# Mutations in an antibody Fv modelled against HypA

The starting design is an antibody Fv that sits across a surface formed largely by β-strands on its target, the hydrogenase maturation factor HypA from Nostoc punctiforme.

Target: MHEFGITQNIVAIVTEHAKGAKVQRVLLEIGKLSAIMPDAIRFCFDICTQGTVLEGATLEILEIPGLGRCRQCGGEIYLDKPFGICNCGSVQLDLITGEELKIKEIEIEELCV

Starting design: VH: QITLKESGPTLVKPTQTLTLTCTFSGFSLSEDGVRVSWIRQPPGKALEWLASINSRDYNNNNPSLKSRLTVTKDTSKNQVVLTMTNMDPVDTATYYCARMGLPPYSRGKLDVWGQGTLVTVSS VL: DIQMTQSPSSLSTSVGDRVTITCRASQGVSNVLAWYQQKPGKAPKLLIYAAILRQSGVASRFSGSGSGTDFTFTISSLQPEDVATYFCQQSYGHPWTFGQGTKLEIK

In silico complex, binder last:
Amino acid sequence: MHEFGITQNIVAIVTEHAKGAKVQRVLLEIGKLSAIMPDAIRFCFDICTQGTVLEGATLEILEIPGLGRCRQCGGEIYLDKPFGICNCGSVQLDLITGEELKIKEIEIEELCV
Amino acid sequence: QITLKESGPTLVKPTQTLTLTCTFSGFSLSEDGVRVSWIRQPPGKALEWLASINSRDYNNNNPSLKSRLTVTKDTSKNQVVLTMTNMDPVDTATYYCARMGLPPYSRGKLDVWGQGTLVTVSS
Amino acid sequence: DIQMTQSPSSLSTSVGDRVTITCRASQGVSNVLAWYQQKPGKAPKLLIYAAILRQSGVASRFSGSGSGTDFTFTISSLQPEDVATYFCQQSYGHPWTFGQGTKLEIK
């Protein structure tokens, strides 16, 4: 995946939600199994936010661990890859978490109403 | 409103079997990703996780207690039952049941707890 | 088993002070760590999950940080109602384990 294009889309979405207000902080959720590199997103964020209401905003990234659920026994295991072996020996896993790319929070500099 | 409540004997003798029931409302084990856990706390000591159960009867038991623990459920009654054999005075503790939160943070999020029940193991 | 070691084991400080409690895991637990508050005779109350996220309804003075093996829980300005014992908990590795607790008192 191209993190520059992903970052451009994030900036566009946040800018639209901010409706002209200055953005102070953005919290992203990025799944461990998403193939998205958080460091690349951080680098692109500084570039993509220049001249926008996000310029100077803090970017925080929360990594979501990969979690698989075994179809055989119902056990859950953490995954660094979108596949693995359950403690029961089965390879039949459903991915529960780890593929997220979500804007979780946006902090906007606005007056209290 | 989500609630859980533990019920069962408060006094057992050494070697006896303990049976505790967790009765809950406001959620169902049939919901995907939902689990109920049993946790205990000896007086003045750290919490110890005992076991968890989900809708598929997966028993994720603490290995140190695996041979002594059985967790079963009755989804239609919203109940989870802990059975612990061969009780010893060191098993004296307050026993809690708790709900695990939903994905993506379900494991590490015991978000609603019962009030707990003190079980004393004494001759 | 992954051992969770808290420091300090007890702490006495003044209203309005910043409180810092640390939790160390014997091996990496990613960000799969929670903090609980427990008052005498009561069940634990979840404050922080995923190392940094506040549970709904929890006051903003409570915060968490860290990942891997070293975690910090902070109360930015201690209030009288914060007198309690605080526990960390990992659920990355099996079995899930809790820290021994930090008892917080007011001078």

All structures and outcomes here are computed predictions, not measurements. Numbering is sequential along each chain shown. Binder residues are marked heavy or light; unmarked residues belong to the target.

Heavy Asp32 and heavy Arg35 form salt bridges with Arg69 and Glu76, respectively. CDR-H2 lies along Cys70 to Gly75, while CDR-H3 reaches Glu29, Tyr78, Ile96 and Thr97. The light chain rests against Leu62, Pro65 and Tyr78. Each mutant is made from, and compared with, the best design so far, called the parent.

## Heavy p.Asn60Asp, heavy p.Arg107Glu and light p.Asn31Ser

Heavy Asn60 has no stable contact, heavy Arg107 rests on Tyr78, and light Asn31 touches Leu62 and hydrogen-bonds to the Glu63 backbone. If the binder carries these mutations, it is predicted to bind slightly more strongly, and this mutant becomes the parent. Heavy Glu107 keeps Tyr78 but approaches the like-charged Glu76, and light Ser31 only grazes the target. New backbone hydrogen bonds between CDR-H2 and Cys73 may outweigh these drawbacks.

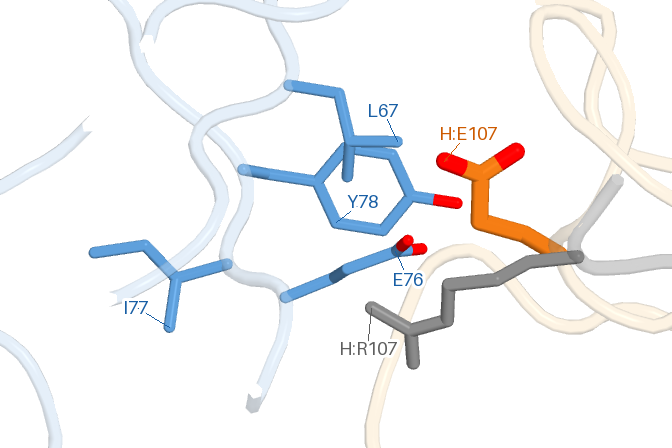
Heavy p.Arg107Glu near Glu76 and Tyr78, with the old side chain gray, the new one orange and target residues blue. Only one of the repeated predictions is pictured each time, with dashes for its possible hydrogen bonds; the text goes by what most predictions agree on, which may be fewer bonds.

## Heavy p.Asp32Tyr and p.Arg56Asp

Heavy Asp32 pairs with Arg69, and heavy Arg56 brushes the segment around Cys73. The predicted classification is affinity-reducing, so the parent stays. The mutant cannot be placed reliably, perhaps partly because uncharged tyrosine cannot maintain the salt bridge.

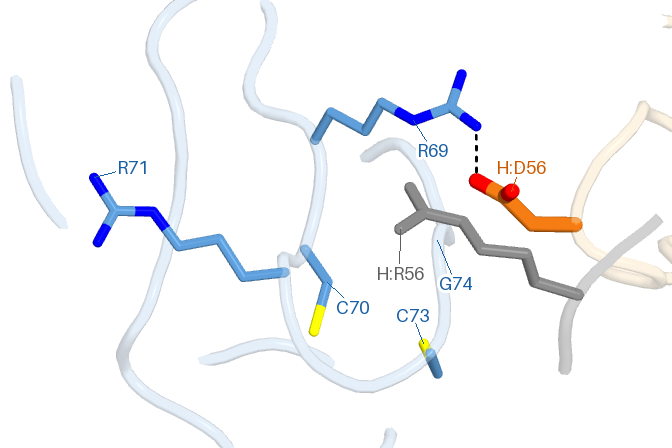
Heavy p.Arg56Asp near Arg69, Arg71 and Cys73.

## Heavy p.Pro104Ile and p.Ser106Lys

Heavy Pro104 lies against Thr97, and heavy Ser106 hydrogen-bonds to Glu76. With both mutations introduced, predicted affinity falls, and the parent is kept. No dependable pose emerges. Losing proline's rigidity while enlarging a small polar residue may disturb CDR-H3.

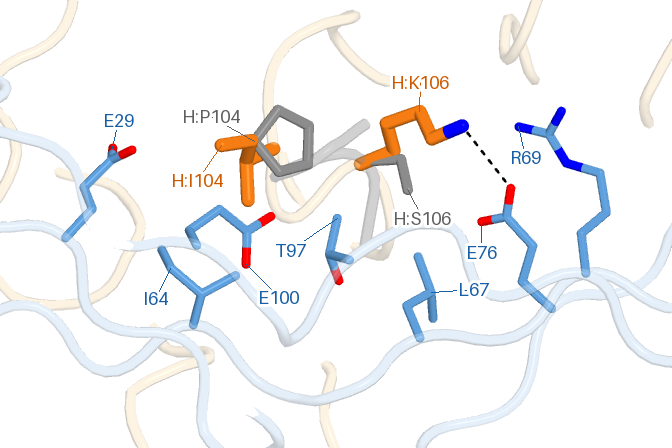
Heavy p.Pro104Ile and p.Ser106Lys near Glu76 and Thr97.

## Heavy p.Arg56Lys, p.Pro103Gly and p.Glu107Arg

Heavy Arg56 skims the Cys73 segment, heavy Pro103 touches Ile96, and heavy Glu107 meets Tyr78 near Glu76. So mutated, the binder is expected to bind about as strongly, and the parent remains. Heavy Lys56 contacts Cys73, heavy Arg107 keeps Tyr78, and heavy Gly103 loses its contact. Relief of charge repulsion may offset that loss and the CDR-H2 hydrogen bonds that also disappear.

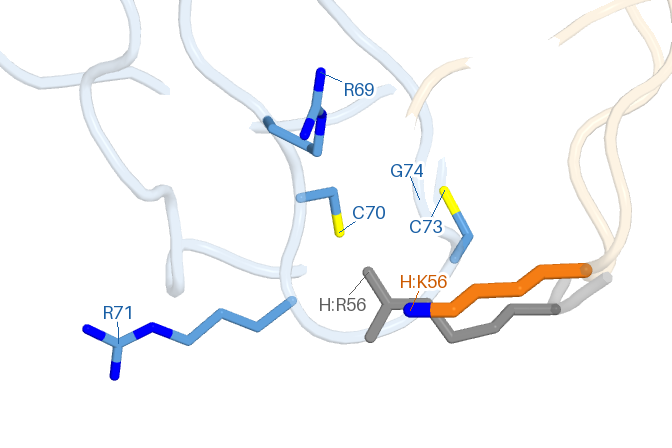
Heavy p.Arg56Lys near Cys70, Cys73 and Gly74.

## Heavy p.Glu107Arg and p.Gly108Asp

Heavy Glu107 touches Tyr78 beside the acidic Glu76, while heavy Gly108 has no regular partner. This mutant is computed to be affinity-enhancing and becomes the parent. Heavy Arg107 lies against both target residues and hydrogen-bonds to the Glu76 backbone; heavy Asp108 just reaches Tyr78. A better charge match may contribute, although the two mutations are not separated.

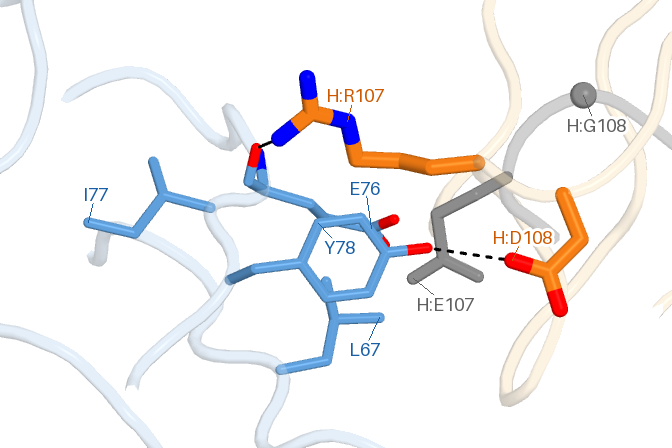
Heavy p.Glu107Arg and p.Gly108Asp near Glu76 and Tyr78.

## Heavy p.Arg56Thr, heavy p.Tyr58Asn and light p.Ser31Trp

Heavy Arg56, heavy Tyr58 and light Ser31 hydrogen-bond to the backbones of Cys70, Cys73 and Glu63, respectively. With all three replaced, modelled affinity drops, and the parent stands. The Fv adopts a different pose: both new heavy residues disengage, while light Trp31 meets Lys32, Pro65, Tyr78 and Asp80. The bulky ring's contacts apparently fail to compensate for a loosened CDR-H2.

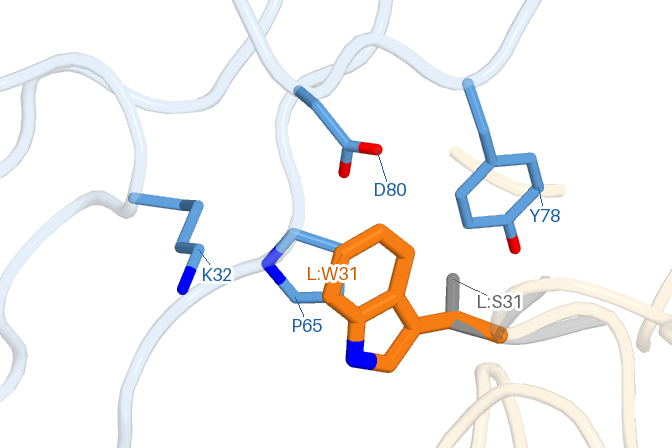
Light p.Ser31Trp near Lys32, Pro65, Tyr78 and Asp80, with the parent superimposed on the new pose.

## Heavy p.Met100Tyr and p.Asp108Pro

Heavy Met100 makes no lasting contact, and heavy Asp108 grazes Tyr78. If both are mutated, the binder is predicted to bind far more strongly, making this the new parent. Both new residues only brush Tyr78. Elsewhere, heavy Leu102 gains Glu76 and heavy Pro103 gains Leu67, although some hydrogen bonds vanish. The effect may be indirect, with an aromatic ring and a rigid proline shaping CDR-H3.

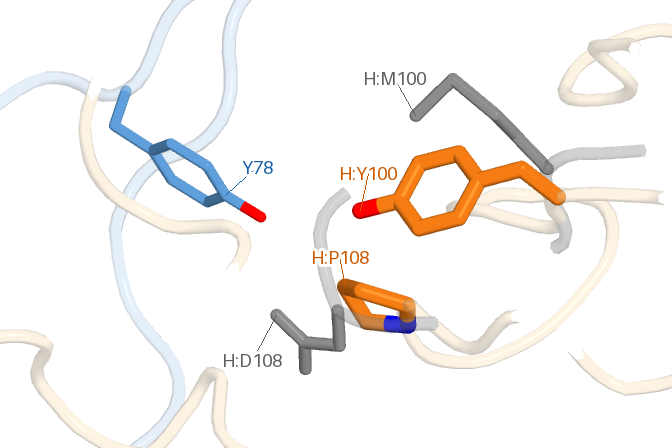
Heavy p.Met100Tyr and p.Asp108Pro beside Tyr78.

## Heavy p.Arg56Lys, p.Tyr58Phe and p.Asn59Lys

Heavy Arg56 hydrogen-bonds to the Arg71 and Gln72 backbones, heavy Tyr58 engages Cys73 and Gly75, and heavy Asn59 has no stable contact. The prediction is affinity-neutral, leaving the parent in place. Heavy Lys56 touches Gly74 near the like-charged Arg69, heavy Phe58 covers Cys73 to Gly75, and heavy Lys59 stays free. Retaining an aromatic ring probably preserves the fit.

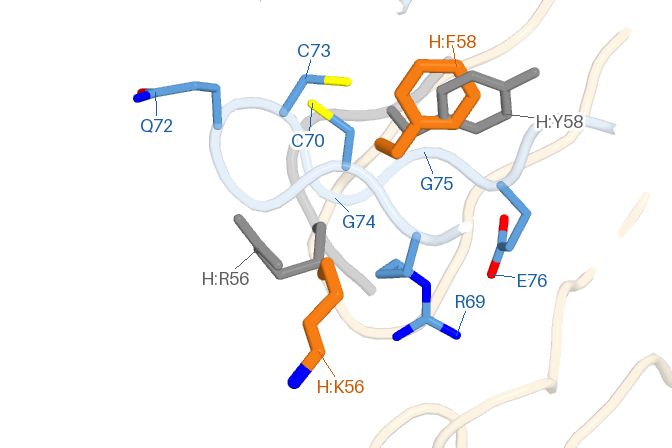
Heavy p.Arg56Lys and p.Tyr58Phe near Arg69 and Cys73 to Gly75.

## Heavy p.Asn59Thr and p.Arg107Glu

Heavy Asn59 remains unengaged, while heavy Arg107 now pairs with Glu29 and touches Ile64. With these mutations introduced, predicted affinity rises, and both are carried forward. Heavy Thr59 has no regular partner; heavy Glu107 forms a salt bridge with Lys104 despite nearby Glu29. The preferred charge here seems to depend on where the loop places the side chain.

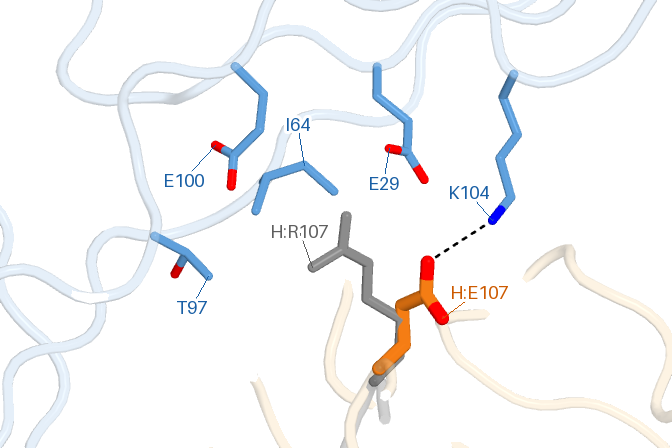
Heavy p.Arg107Glu near Glu29, Ile64 and Lys104.

## Heavy p.Arg35Glu and p.Arg56Lys

Heavy Arg35 pairs with Glu76, and heavy Arg56 lies against Arg69 and Gly74. If mutated this way, the binder is expected to bind far less strongly, so the parent stays. Its placement is uncertain. Charge reversal opposite Glu76 is the likelier cause, since heavy Lys56 also appears in mutants predicted to be neutral.

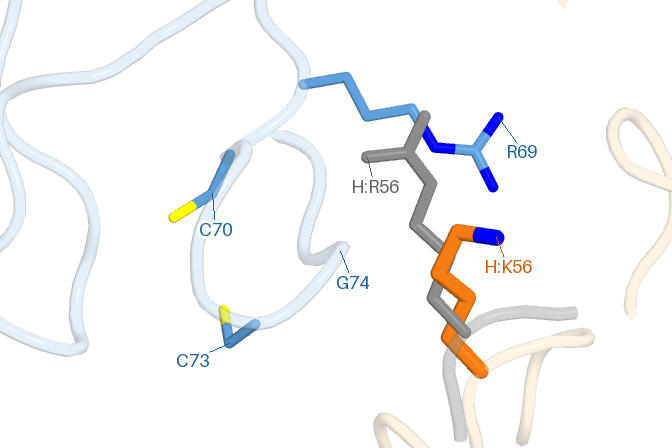
Heavy p.Arg56Lys near Arg69 and Gly74.

## Heavy p.Asn54Asp and p.Tyr100Met

Heavy Asn54 hydrogen-bonds to Glu76 and the Gly74 backbone; heavy Tyr100 has no persistent contact. The computed classification is strongly affinity-reducing, and neither mutation is kept. Neither new residue engages the target, and heavy Asp32 loses Arg69. Aspartate lacks asparagine's side-chain hydrogen-bond donor and may repel Glu76, while methionine may support the loop less well.

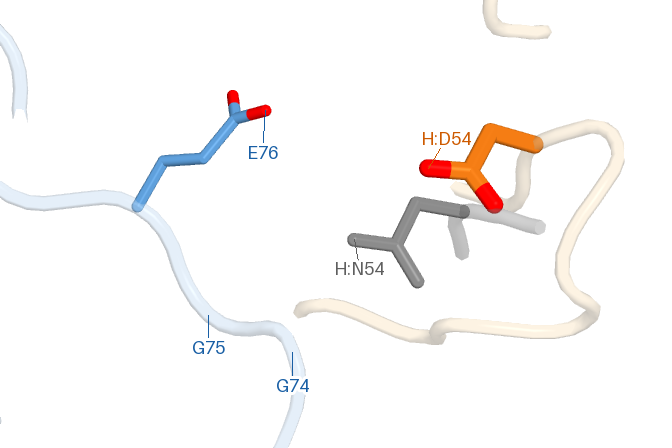
Heavy p.Asn54Asp near Gly74, Gly75 and Glu76.

## Heavy p.Glu31Thr and p.Pro103Gly

Heavy Glu31 has no stable partner, whereas heavy Pro103 rests on Leu67 and Thr97. With both replaced, modelled affinity falls sharply, and the parent remains. No reliable pose is found. Glycine may loosen the present loop, but it appears in an earlier neutral mutant, so the cause is unresolved.

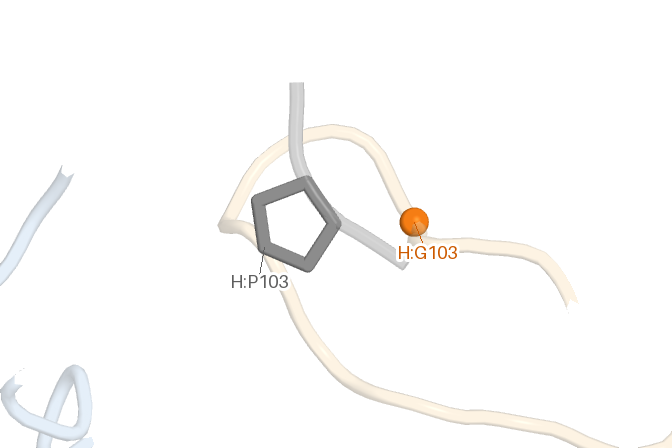
Heavy p.Pro103Gly with the parent superimposed on the new pose and no target residue near enough to draw.

## Light p.Ser30Phe and p.Tyr92Ile

Light Ser30 touches Pro65, and light Tyr92 meets Tyr78. With these mutations, the binder is predicted to bind about as strongly, and the parent is retained. Light Phe30 reaches Lys32, Glu63 and Pro65, while light Ile92 contacts Pro65 and Tyr78. Losses elsewhere, including light Val32 against Tyr78, may cancel the added packing.

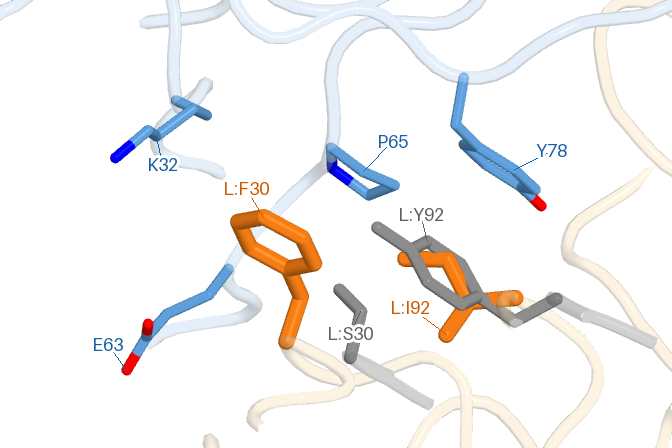
Light p.Ser30Phe and p.Tyr92Ile near Lys32, Glu63, Pro65 and Tyr78.

## Heavy p.Asn54Gln and p.Tyr58Val

Heavy Asn54 hydrogen-bonds to Gly74 and Glu76, and heavy Tyr58 covers Cys73 to Gly75. This mutant is modelled as strongly affinity-reducing and is set aside. Heavy Gln54 only skims the target, heavy Val58 keeps just Gly74, and the Arg69 salt bridge disappears. The longer amide probably misaligns, and valine offers less surface than a ring to these glycines.

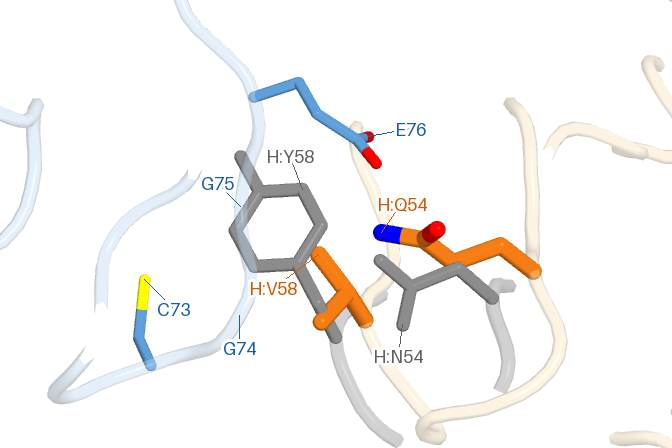
Heavy p.Asn54Gln and p.Tyr58Val along Cys73 to Glu76.

## Heavy p.Arg56Lys, heavy p.Pro104Thr and light p.Tyr92Glu

Heavy Arg56 contacts Arg69 and Gly74, heavy Pro104 meets Ile96, and light Tyr92 touches Tyr78. With all three mutated, predicted affinity drops steeply, and the parent stands. The pose shifts, leaving both new heavy residues in marginal contact and light Glu92 paired with Lys32. The new salt bridge apparently cannot replace the lost nonpolar packing.

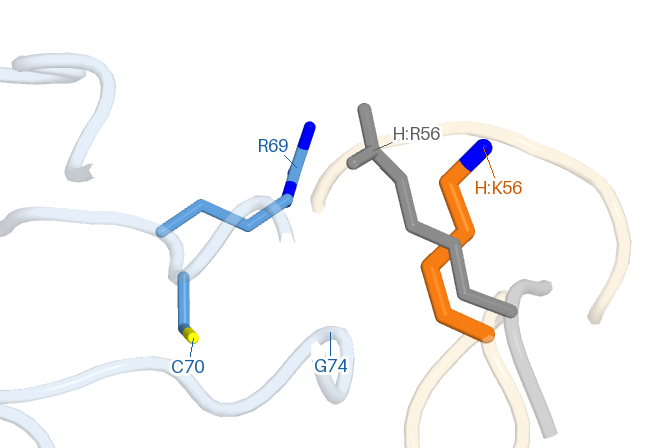
Heavy p.Arg56Lys near Arg69, Cys70 and Gly74.

## Heavy p.Arg35Gly and light p.Ile52Leu

Heavy Arg35 pairs with Glu76, and light Ile52 rests on Leu62. If both are changed, the binder is expected to bind less strongly, so the parent stays. Light Leu52 keeps Leu62 and adds Leu27, but heavy Gly35 disengages and heavy Asn54 loses its Glu76 hydrogen bond. Depriving Glu76 of these partners probably dominates.

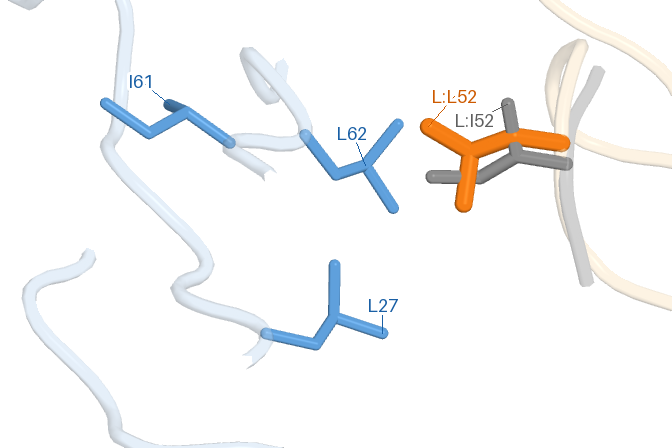
Light p.Ile52Leu near Leu27, Ile61 and Leu62.

## Heavy p.Pro103Gly and p.Pro104Asp

These heavy prolines together cover Leu67, Ile96 and Thr97. The predicted classification is strongly affinity-reducing, and the parent is kept. The complex has no trustworthy pose. A more flexible, charged loop tip plausibly suits this largely nonpolar patch poorly.

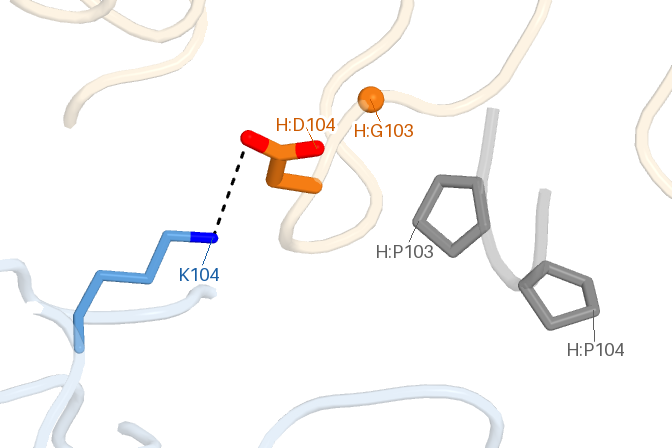
Heavy p.Pro103Gly and p.Pro104Asp near target Lys104, with the parent superimposed on the new pose.

## Heavy p.Leu102Asn and light p.Ser31Trp

Heavy Leu102 lies against Glu76, and light Ser31 hydrogen-bonds to the Glu63 backbone. With these mutations introduced, computed affinity falls greatly, and neither is retained. The new contacts cannot be assigned confidently. Lost leucine packing or crowding by tryptophan could be responsible.

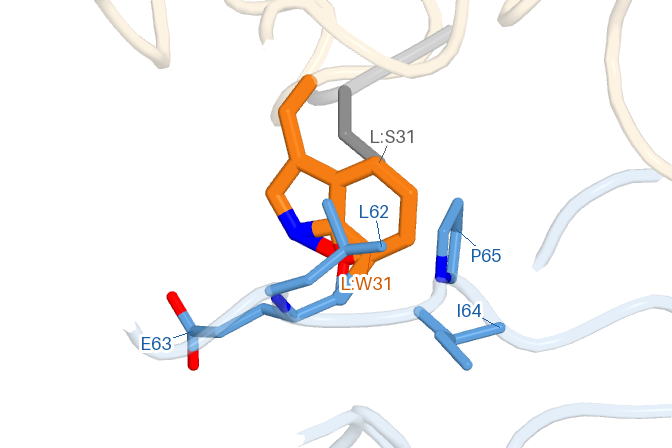
Light p.Ser31Trp along Leu62 to Pro65.

## Heavy p.Asp32Tyr and p.Tyr100Met

Heavy Asp32 forms a salt bridge with Arg69, while heavy Tyr100 lacks a regular partner. If both are replaced, the binder is predicted to bind far less strongly, and the parent remains. No convincing pose results. Each mutation also occurs in another unfavorable mutant, so lost charge pairing and altered loop support may both contribute.

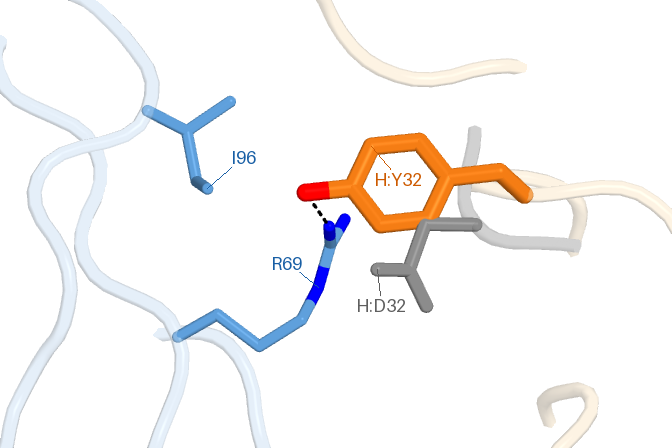
Heavy p.Asp32Tyr near Arg69 and Ile96.

## The final design and what HypA favors

The best design overall carries heavy p.Asn59Thr, p.Asn60Asp, p.Met100Tyr, p.Arg107Glu and p.Gly108Pro, together with light p.Asn31Ser. It is predicted to bind far more strongly than the starting design, with a confidently modelled interface.

Final design: VH: QITLKESGPTLVKPTQTLTLTCTFSGFSLSEDGVRVSWIRQPPGKALEWLASINSRDYTDNNPSLKSRLTVTKDTSKNQVVLTMTNMDPVDTATYYCARYGLPPYSEPKLDVWGQGTLVTVSS VL: DIQMTQSPSSLSTSVGDRVTITCRASQGVSSVLAWYQQKPGKAPKLLIYAAILRQSGVASRFSGSGSGTDFTFTISSLQPEDVATYFCQQSYGHPWTFGQGTKLEIK

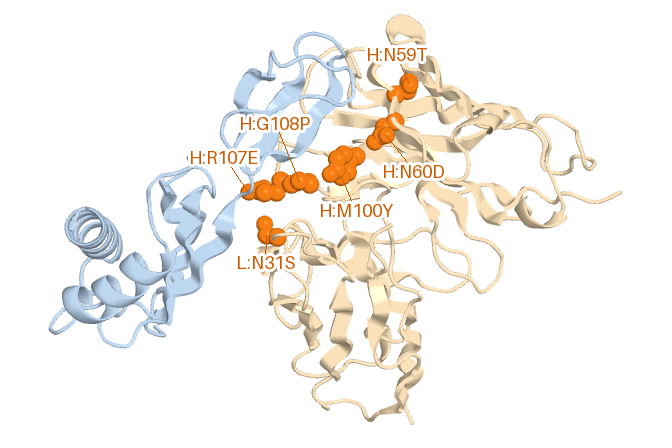
The final complex, with the target pale blue, the binder pale orange and side chains that differ from the start as orange spheres.

The predictions favor a polar core of heavy Asp32 opposite Arg69, heavy Arg35 opposite Glu76, and the short amide of heavy Asn54 bridging Gly74 and Glu76. Around it, they favor an aromatic ring at heavy position 58 over Cys73 to Gly75, nonpolar heavy Leu102 against Glu76, and prolines at heavy positions 103 and 104 on Leu67, Ile96 and Thr97. Heavy Tyr100 and heavy Pro108 are favored as a pair, probably for loop shape, and in that setting heavy Glu107 can reach target Lys104. The light chain supplies a small polar residue at position 31 and hydrophobic packing on Leu62 and Tyr78, with some latitude in side chain.

Because every mutant combines mutations, individual assignments remain inferences. The predictions nevertheless argue against removing the core salt bridges, placing acids at heavy positions 35 or 54, lengthening heavy Asn54, replacing the final design's CDR-H3 tip prolines, or putting tryptophan at light position 31.